# Reading a nanobody interface on a DUF2283 protein

A methionine sits on a strand of our target, its flexible, greasy side chain a few positions from several acidic residues. The target is a DUF2283 domain-containing protein from unclassified Planctomycetota, possibly just one domain of it, and the binder is a nanobody. All structures and binding outcomes here are computed, with no experimental measurement.

Target sequence: MDKTLKEIYELVSHFIKLPETKMWIDYDKEADVLYINFKRPQKATDSEMLDNGVLLRYKNDELVGITILEASKR

Starting nanobody: QVQLQESGGGLVQAGGSLRLSCAASAALGSFLAVGWYRQAPGKERAAAAAAFDSGSTYAADSVKGRFTISRDNAKNTVYLQMNSLKPEDTAVYYCAAIMKDSPHFDYWGQGTQVTVSS

Backbone model:
Amino acid sequence: MDKTLKEIYELVSHFIKLPETKMWIDYDKEADVLYINFKRPQKATDSEMLDNGVLLRYKNDELVGITILEASKR
Amino acid sequence: QVQLQESGGGLVQAGGSLRLSCAASAALGSFLAVGWYRQAPGKERAAAAAAFDSGSTYAADSVKGRFTISRDNAKNTVYLQMNSLKPEDTAVYYCAAIMKDSPHFDYWGQGTQVTVSS
Repeated sequence: MDKTLKEIYELVSHFIKLPETKMWIDYDKEADVLYINFKRPQKATDSEMLDNGVLLRYKNDELVGITILEASKR
Repeated sequence: QVQLQESGGGLVQAGGSLRLSCAASAALGSFLAVGWYRQAPGKERAAAAAAFDSGSTYAADSVKGRFTISRDNAKNTVYLQMNSLKPEDTAVYYCAAIMKDSPHFDYWGQGTQVTVSS
């Protein structure tokens, strides 16, 4: 099985449990940052930084995305 | 178009201190995050510390307790105070920023060299 397909298949059960039905995922390998966007266009107004390197991005009270710092270490 | 300019790098002995500055061409209130990355020779860039619009900060485990990030809104500048420096802190340090209307670190400075001698 292609490595890419195997990795995606292992994520299926987790993806379908999320409340969001649309996601855009971008991995910046050089900075090791994973971006997960639930809305387009991205226009955040504020954020919440969690202790585990996860930044929650909001537009008003709506979660519009997640930024994961040091993604490879999570 | 946002520009970030680092300064304050140099040569310092182990155990010493250094303060880096990142001057932004836009008001700091326009950023969701401003942070510092570093890249040692032959290694990937790694997060060091970041400051967020909420006022909270982030520090990588390797620098936690030694590096402190702060900001001066009047000068549109973010500072990285580096204490108890170790030879493994030797790297090029990059300022990077996320604008509130963009999900990514789209803006990067040119980098400033920090060299810590034993």

Numbering runs sequentially along each chain, without an antibody scheme. Replacements are always in the nanobody. Each variant is built on and compared with the reference, the best design so far.

## 1. Positions 53 and 104

Predicted affinity falls after D53S and H104K. In CDR2, serine still hydrogen-bonds to target Ser47 but loses aspartate's hold on that residue's backbone and on target Asp46. In CDR3, lysine trades histidine's hydrogen bond to target Asp26 for a salt bridge. That charge pairing does not rescue the variant.

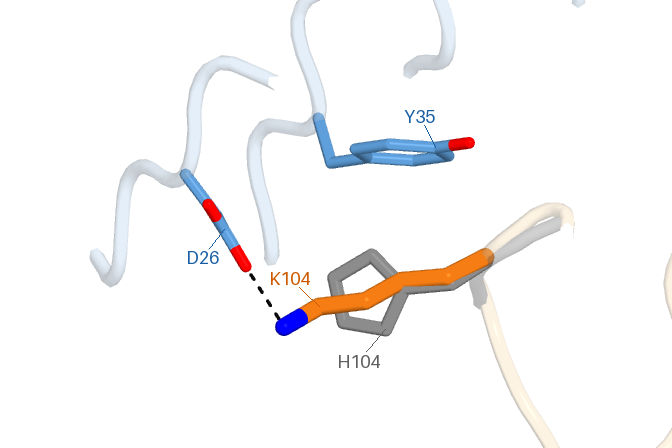
H104K beside target Asp26 and Tyr35, with the old side chain gray, the new one orange and target residues blue. Here and below, any dashes link polar atoms that lie close in one sampled model; only those that persist from model to model count as bonds in the text.

## 2. Positions 56 and 102

S56V with S102D is a probable impairment to binding. Valine settles against target Met49, which serine only grazed, but Asp102 loses the light touch on target Gln42. The binder's Leu32 also pulls away from target Ala44, Asp46 and Ser47, possibly outweighing the gain.

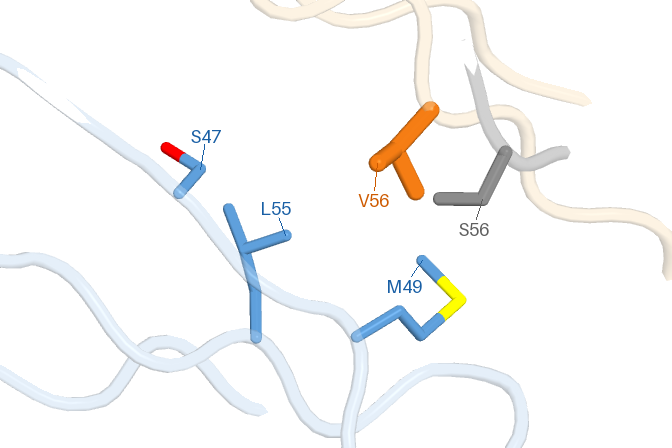
S56V with target Ser47, Met49 and Leu55.

## 3. Positions 32, 56 and 104

The expected effect of L32V, S56W and H104K on affinity is strongly detrimental. No reliable complex emerges. Valine shortens the CDR1 leucine lying against target Ala44, Asp46, Ser47 and Arg57, while tryptophan adds bulk near target Met49, but blame cannot be assigned.

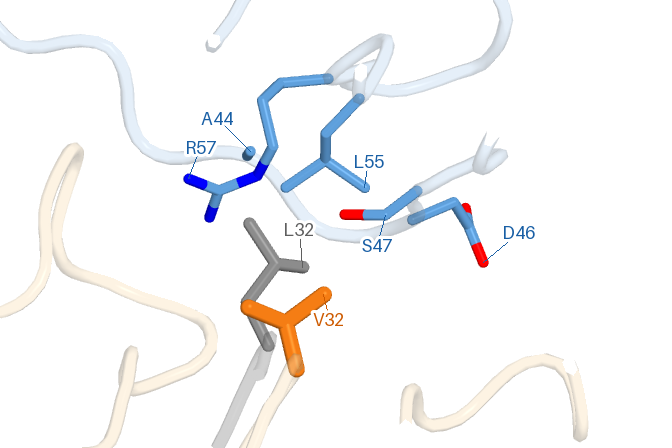
L32V with target Ala44, Asp46, Ser47, Leu55 and Arg57.

## 4. Positions 53 and 56

After D53E and S56N, predicted affinity drops sharply. The binding mode becomes uncertain. Glutamate's extra carbon might displace the carboxylate from target Ser47, though the asparagine near target Met49 could also matter.

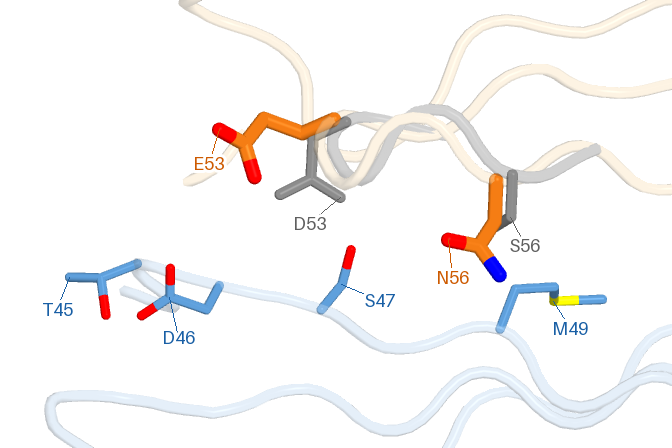
D53E and S56N with target Asp46, Ser47 and Met49.

## 5. Positions 103 and 105

P103K with F105Y probably impairs binding severely. The model cannot place this nanobody convincingly. Pro103 rests on target Asn37 and Gln42, and Phe105 on target Val33 and Leu69. Lysine may loosen CDR3, and tyrosine brings a hydroxyl to a nonpolar patch.

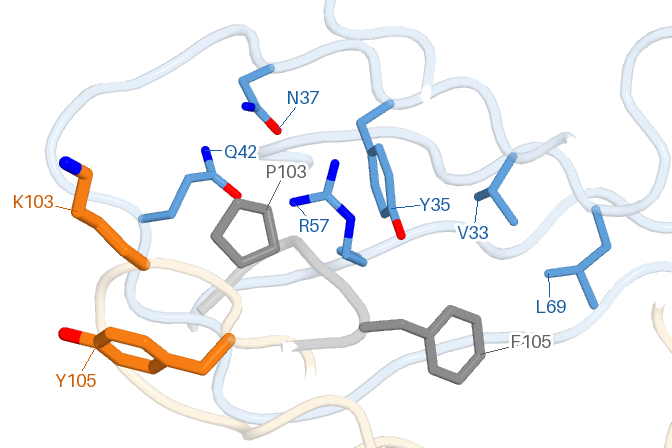
P103K and F105Y laid onto the earlier design's pose, with target Val33, Tyr35, Asn37, Gln42 and Leu69.

## 6. Positions 32, 54 and 102

L32I, S54G and S102W are expected to be very detrimental to affinity. There is no trustworthy structure to inspect. Isoleucine branches closer to the backbone than leucine and may fit poorly by target Ser47. The serines had only brushed target Ser47 and Gln42, but their replacements also alter loop flexibility and bulk.

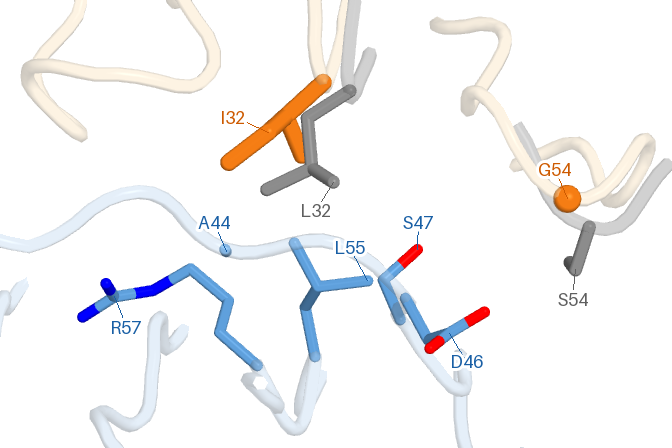
L32I and S54G with target Asp46, Ser47 and Arg57.

## 7. Positions 52, 53 and 56

Predicted affinity improves after F52N, D53S and S56T. Phe52 lay against target Met49 and Leu55; asparagine keeps the Met49 contact and hydrogen-bonds to the backbone of target Ser47. Thr56 also meets Met49, while Ser53 gives up aspartate's hydrogen bonds.

The binder's Leu32 gains a backbone hydrogen bond to target Ser47, and its Ala33 reaches target Leu55. A smaller, polar residue at 52 may let the loops seat better along this strand. All three replacements carry forward.

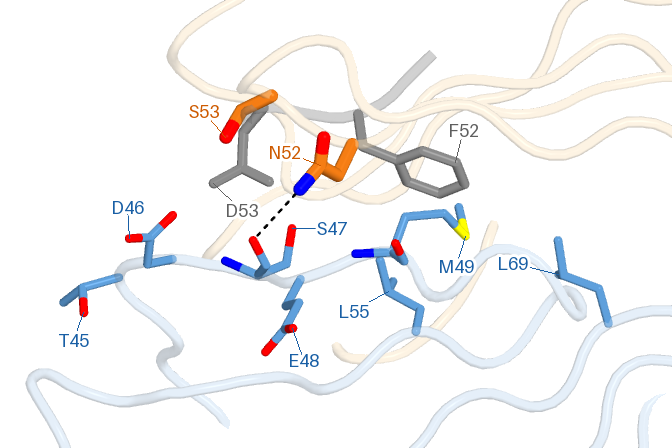
F52N and D53S with target Asp46, Ser47, Met49 and Leu55.

## 8. Positions 58 and 101

Y58R with D101E is a likely setback for binding. Arginine turns tyrosine's hydrogen bond to target Glu70 into a salt bridge, but abandons target Met49 and Leu69. Position 101 still only skims target Gln42, so the missing ring is the more plausible cause.

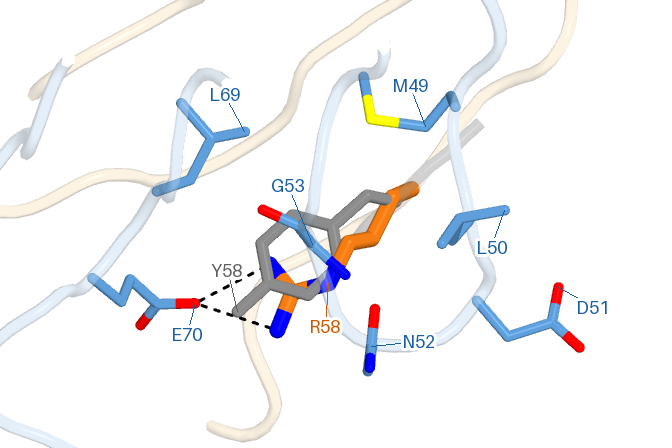
Y58R with target Met49, Asn52, Gly53, Leu69 and Glu70.

## 9. Positions 58, 101 and 103

Y58R, D101S and P103R have a strongly detrimental predicted effect on affinity. No dependable pose remains. The design loses both the ring over target Met49 and the proline by target Asn37, which may compound the damage.

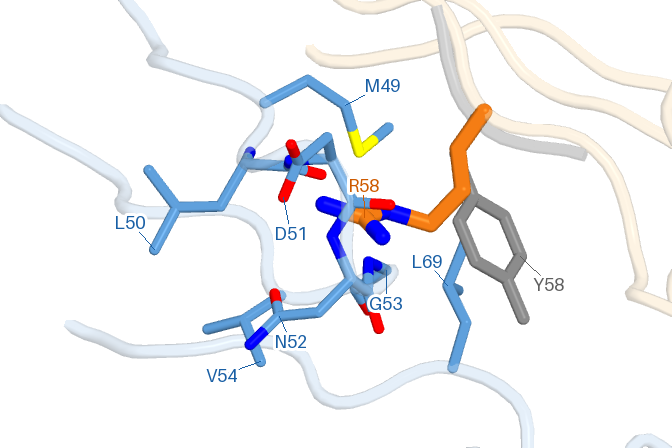
Y58R laid onto the earlier design's pose, with target Met49, Asn52, Gly53 and Leu69.

## 10. Positions 32 and 58

Modelled affinity is greatly reduced after L32F and Y58N. The docking is too uncertain to read. Phenylalanine could crowd leucine's place near target Ser47 and Arg57, while asparagine seems too small to cover target Met49 and Leu69.

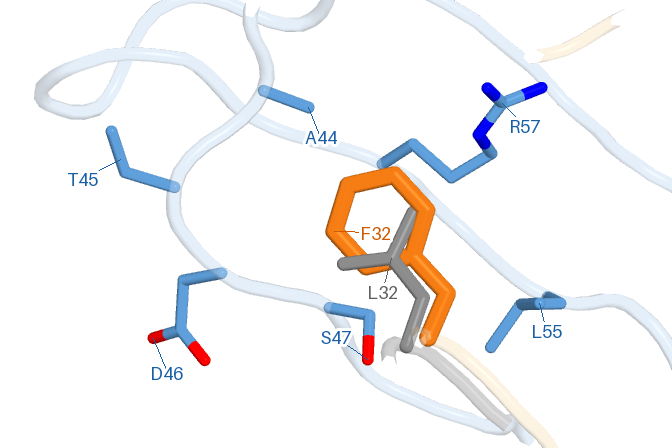
L32F with target Ala44, Asp46, Ser47 and Arg57.

## 11. Positions 51, 56 and 58

A51L, T56F and Y58A together are a probable major impairment. No credible complex forms in the model. All three positions border target Met49, and added bulk at 51 and 56 apparently cannot stand in for the tyrosine at 58.

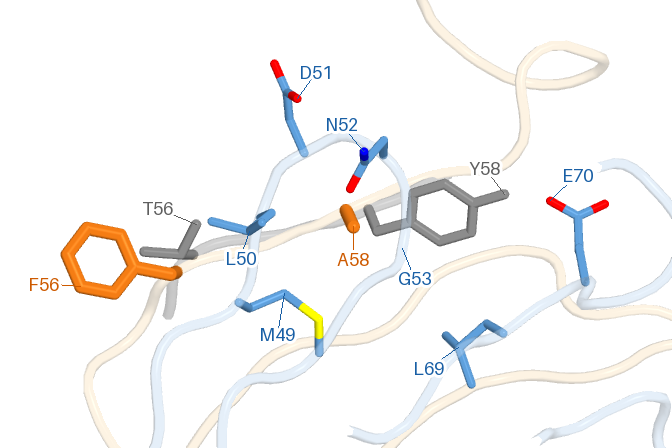
Y58A and T56F with target Met49, Leu69 and Glu70.

## 12. Positions 58 and 105

Expect a large loss of affinity from Y58L and F105N. The pose is unresolved, but both original rings touch target Leu69. Leucine cannot supply tyrosine's hydrogen bond to target Glu70, and polar asparagine is an unlikely partner for target Val33.

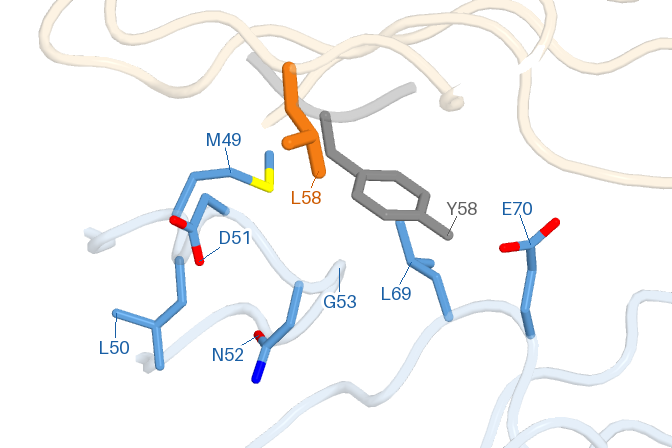
Y58L with target Met49, Leu69 and Glu70.

## 13. Positions 32 and 100

Predicted affinity declines after L32V and K100F. Valine keeps the backbone bond to target Ser47 and the contact with Arg57, but loses packing along target Ala44, Asp46 and Ser47. In CDR3, phenylalanine preserves the backbone pairing with Ala44 while losing lysine's contacts with target Thr45. Neither side chain covers this stretch.

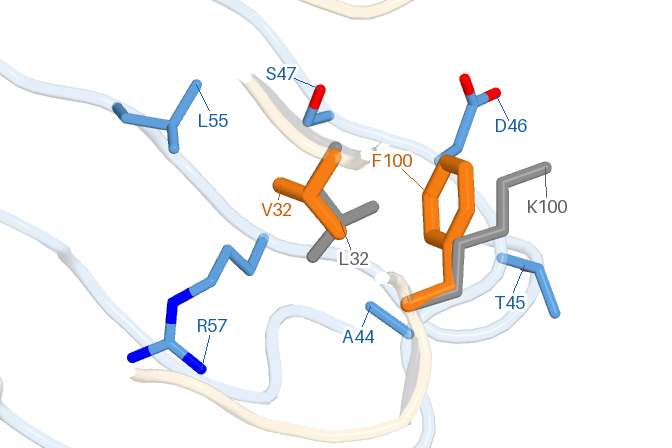
L32V and K100F with target Ala44, Thr45, Asp46, Ser47 and Arg57.

## 14. Positions 100, 102 and 104

K100R, S102L and H104V likely weaken binding a great deal. Arginine retains lysine's hydrogen bonds but not its packing against target Thr45, and Leu102 finds no stable partner. Valine still touches target Tyr35 but cannot hydrogen-bond to target Asp26. The binder's Leu32 also loses contacts, suggesting a wider loosening.

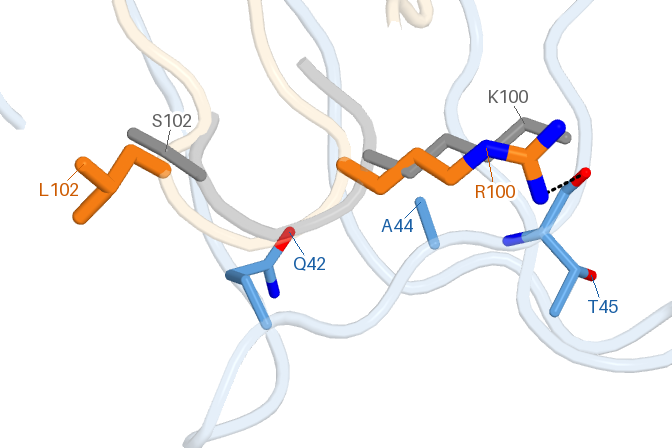
K100R and S102L with target Gln42, Ala44 and Thr45.

## 15. Positions 100 and 104

The expected effect of K100F and H104Y on affinity is beneficial. Phe100 now lies along target Ala44, Thr45 and Asp46, while the binder's Leu32 exchanges Ala44 and Asp46 for target Leu55. Tyr104 keeps histidine's hydrogen bond to target Asp26 and packs against both it and target Tyr35.

K100F also appeared in variant 13, so its value may depend on having Leu32 or Tyr104 present. Both replacements join the reference.

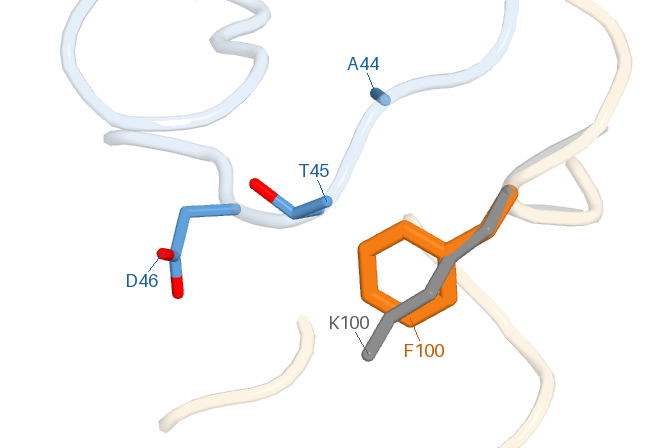
K100F with target Ala44, Thr45 and Asp46.

## 16. Positions 50, 103 and 104

After A50Y, P103T and Y104L, computed affinity falls steeply. Tyr50 presses on target Leu69, which alanine only brushed. Thr103 leaves target Asn37 and Gln42 for Asp26 and Tyr35, and Leu104 moves to target Asp28, losing the Asp26 hydrogen bond. CDR3 appears to have slipped out of register.

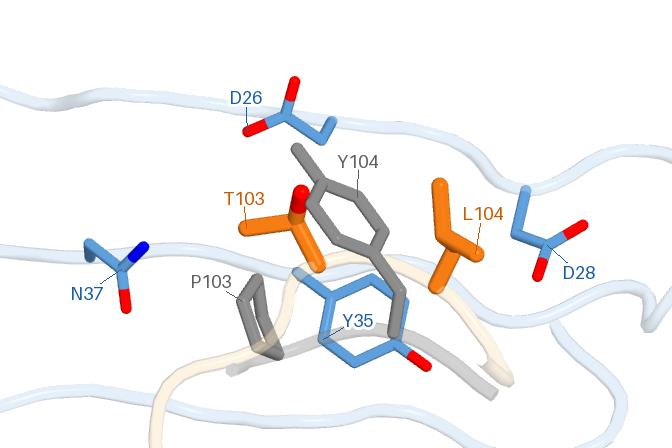
P103T and Y104L with target Asp26, Asp28, Tyr35 and Asn37, the old binder laid onto the new pose.

## 17. Positions 53 and 102

S53H with S102Q is probably a wash for binding. Histidine hydrogen-bonds to target Asp46 and Ser47, where serine made little contact, and Gln102 remains marginal at target Gln42. Contacts lost by the binder's Leu32 and Phe100 may cancel the gain. The reference stays.

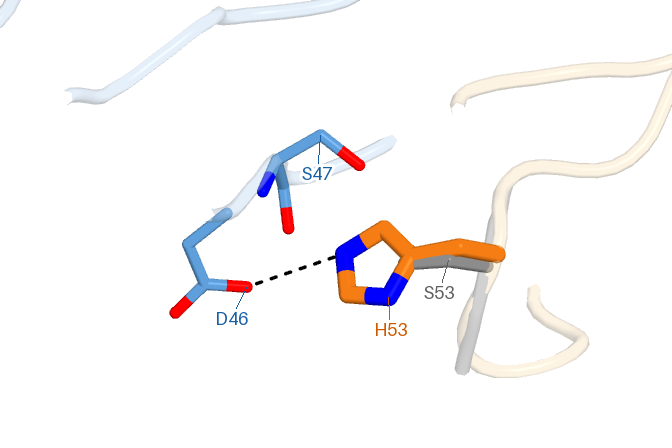
S53H with target Asp46 and Ser47.

## 18. Positions 31 and 33

F31I and A33L, both in CDR1, are predicted to benefit affinity. Position 31 has no lasting target contact before or after. Leu33, however, reaches target Met49, Leu55 and Leu69, where alanine only grazed Leu55. Filling this hydrophobic patch is the likely explanation, though it is not tested alone. Both replacements are kept.

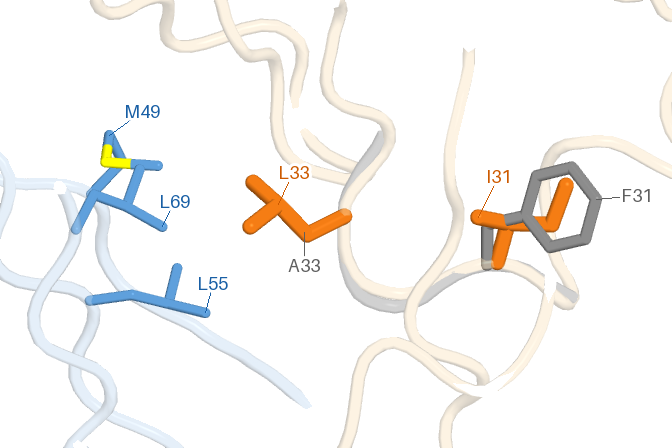
A33L and F31I with target Met49, Leu55 and Leu69.

## 19. Positions 52 and 100

Predicted affinity is essentially unchanged after N52H and F100W. Histidine keeps the hydrogen bond to target Ser47 and adds packing on target Glu48. Tryptophan extends to Ser47, and CDR3's backbone bonds to target Arg57. But the binder's Leu32 loses Arg57 and its Leu33 loses target Leu55, perhaps offsetting these gains. The reference stays.

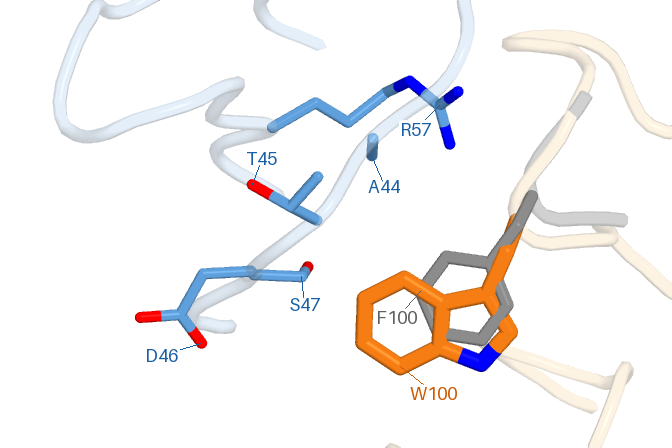
F100W with target Ala44, Thr45, Asp46, Ser47 and Arg57.

## What this target wants

The best design is variant 18, carrying F31I, A33L, F52N, D53S, S56T, K100F and H104Y. Its modelled interface is confident, and its predicted binding is far better than the start's.

Final nanobody: QVQLQESGGGLVQAGGSLRLSCAASAALGSILLVGWYRQAPGKERAAAAAANSSGTTYAADSVKGRFTISRDNAKNTVYLQMNSLKPEDTAVYYCAAIMFDSPYFDYWGQGTQVTVSS

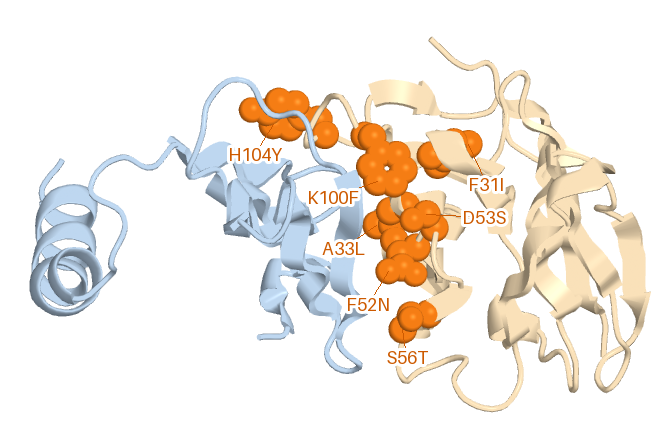
The final complex, with the target pale blue, the binder pale orange and side chains that differ from the start as orange spheres.

The predictions favor nonpolar cover over target Met49, Leu55 and Leu69, supplied by the binder's Leu32, Leu33, Thr56, Tyr58 and Phe105. They also favor side chains that both pack and hydrogen-bond: Asn52 to target Ser47, Tyr58 to target Glu70 and Arg74, and Tyr104 to target Asp26.

In CDR3, they favor an aromatic at 100 along target Ala44 to Asp46, with proline kept at 103. The framework contributes throughout, with Tyr37 and Trp108 against target Ala31 and Arg45 paired with target Glu30.

The predictions argue against replacing the binder's Leu32, Tyr58, Pro103 or Phe105, although each was changed only alongside other positions. They also discourage trading a ring for a salt bridge at 58 or 104, or putting an aliphatic residue at 104. Extra bulk around target Ser47 brings no clear predicted gain, and added contacts deserve caution when neighboring residues give up theirs.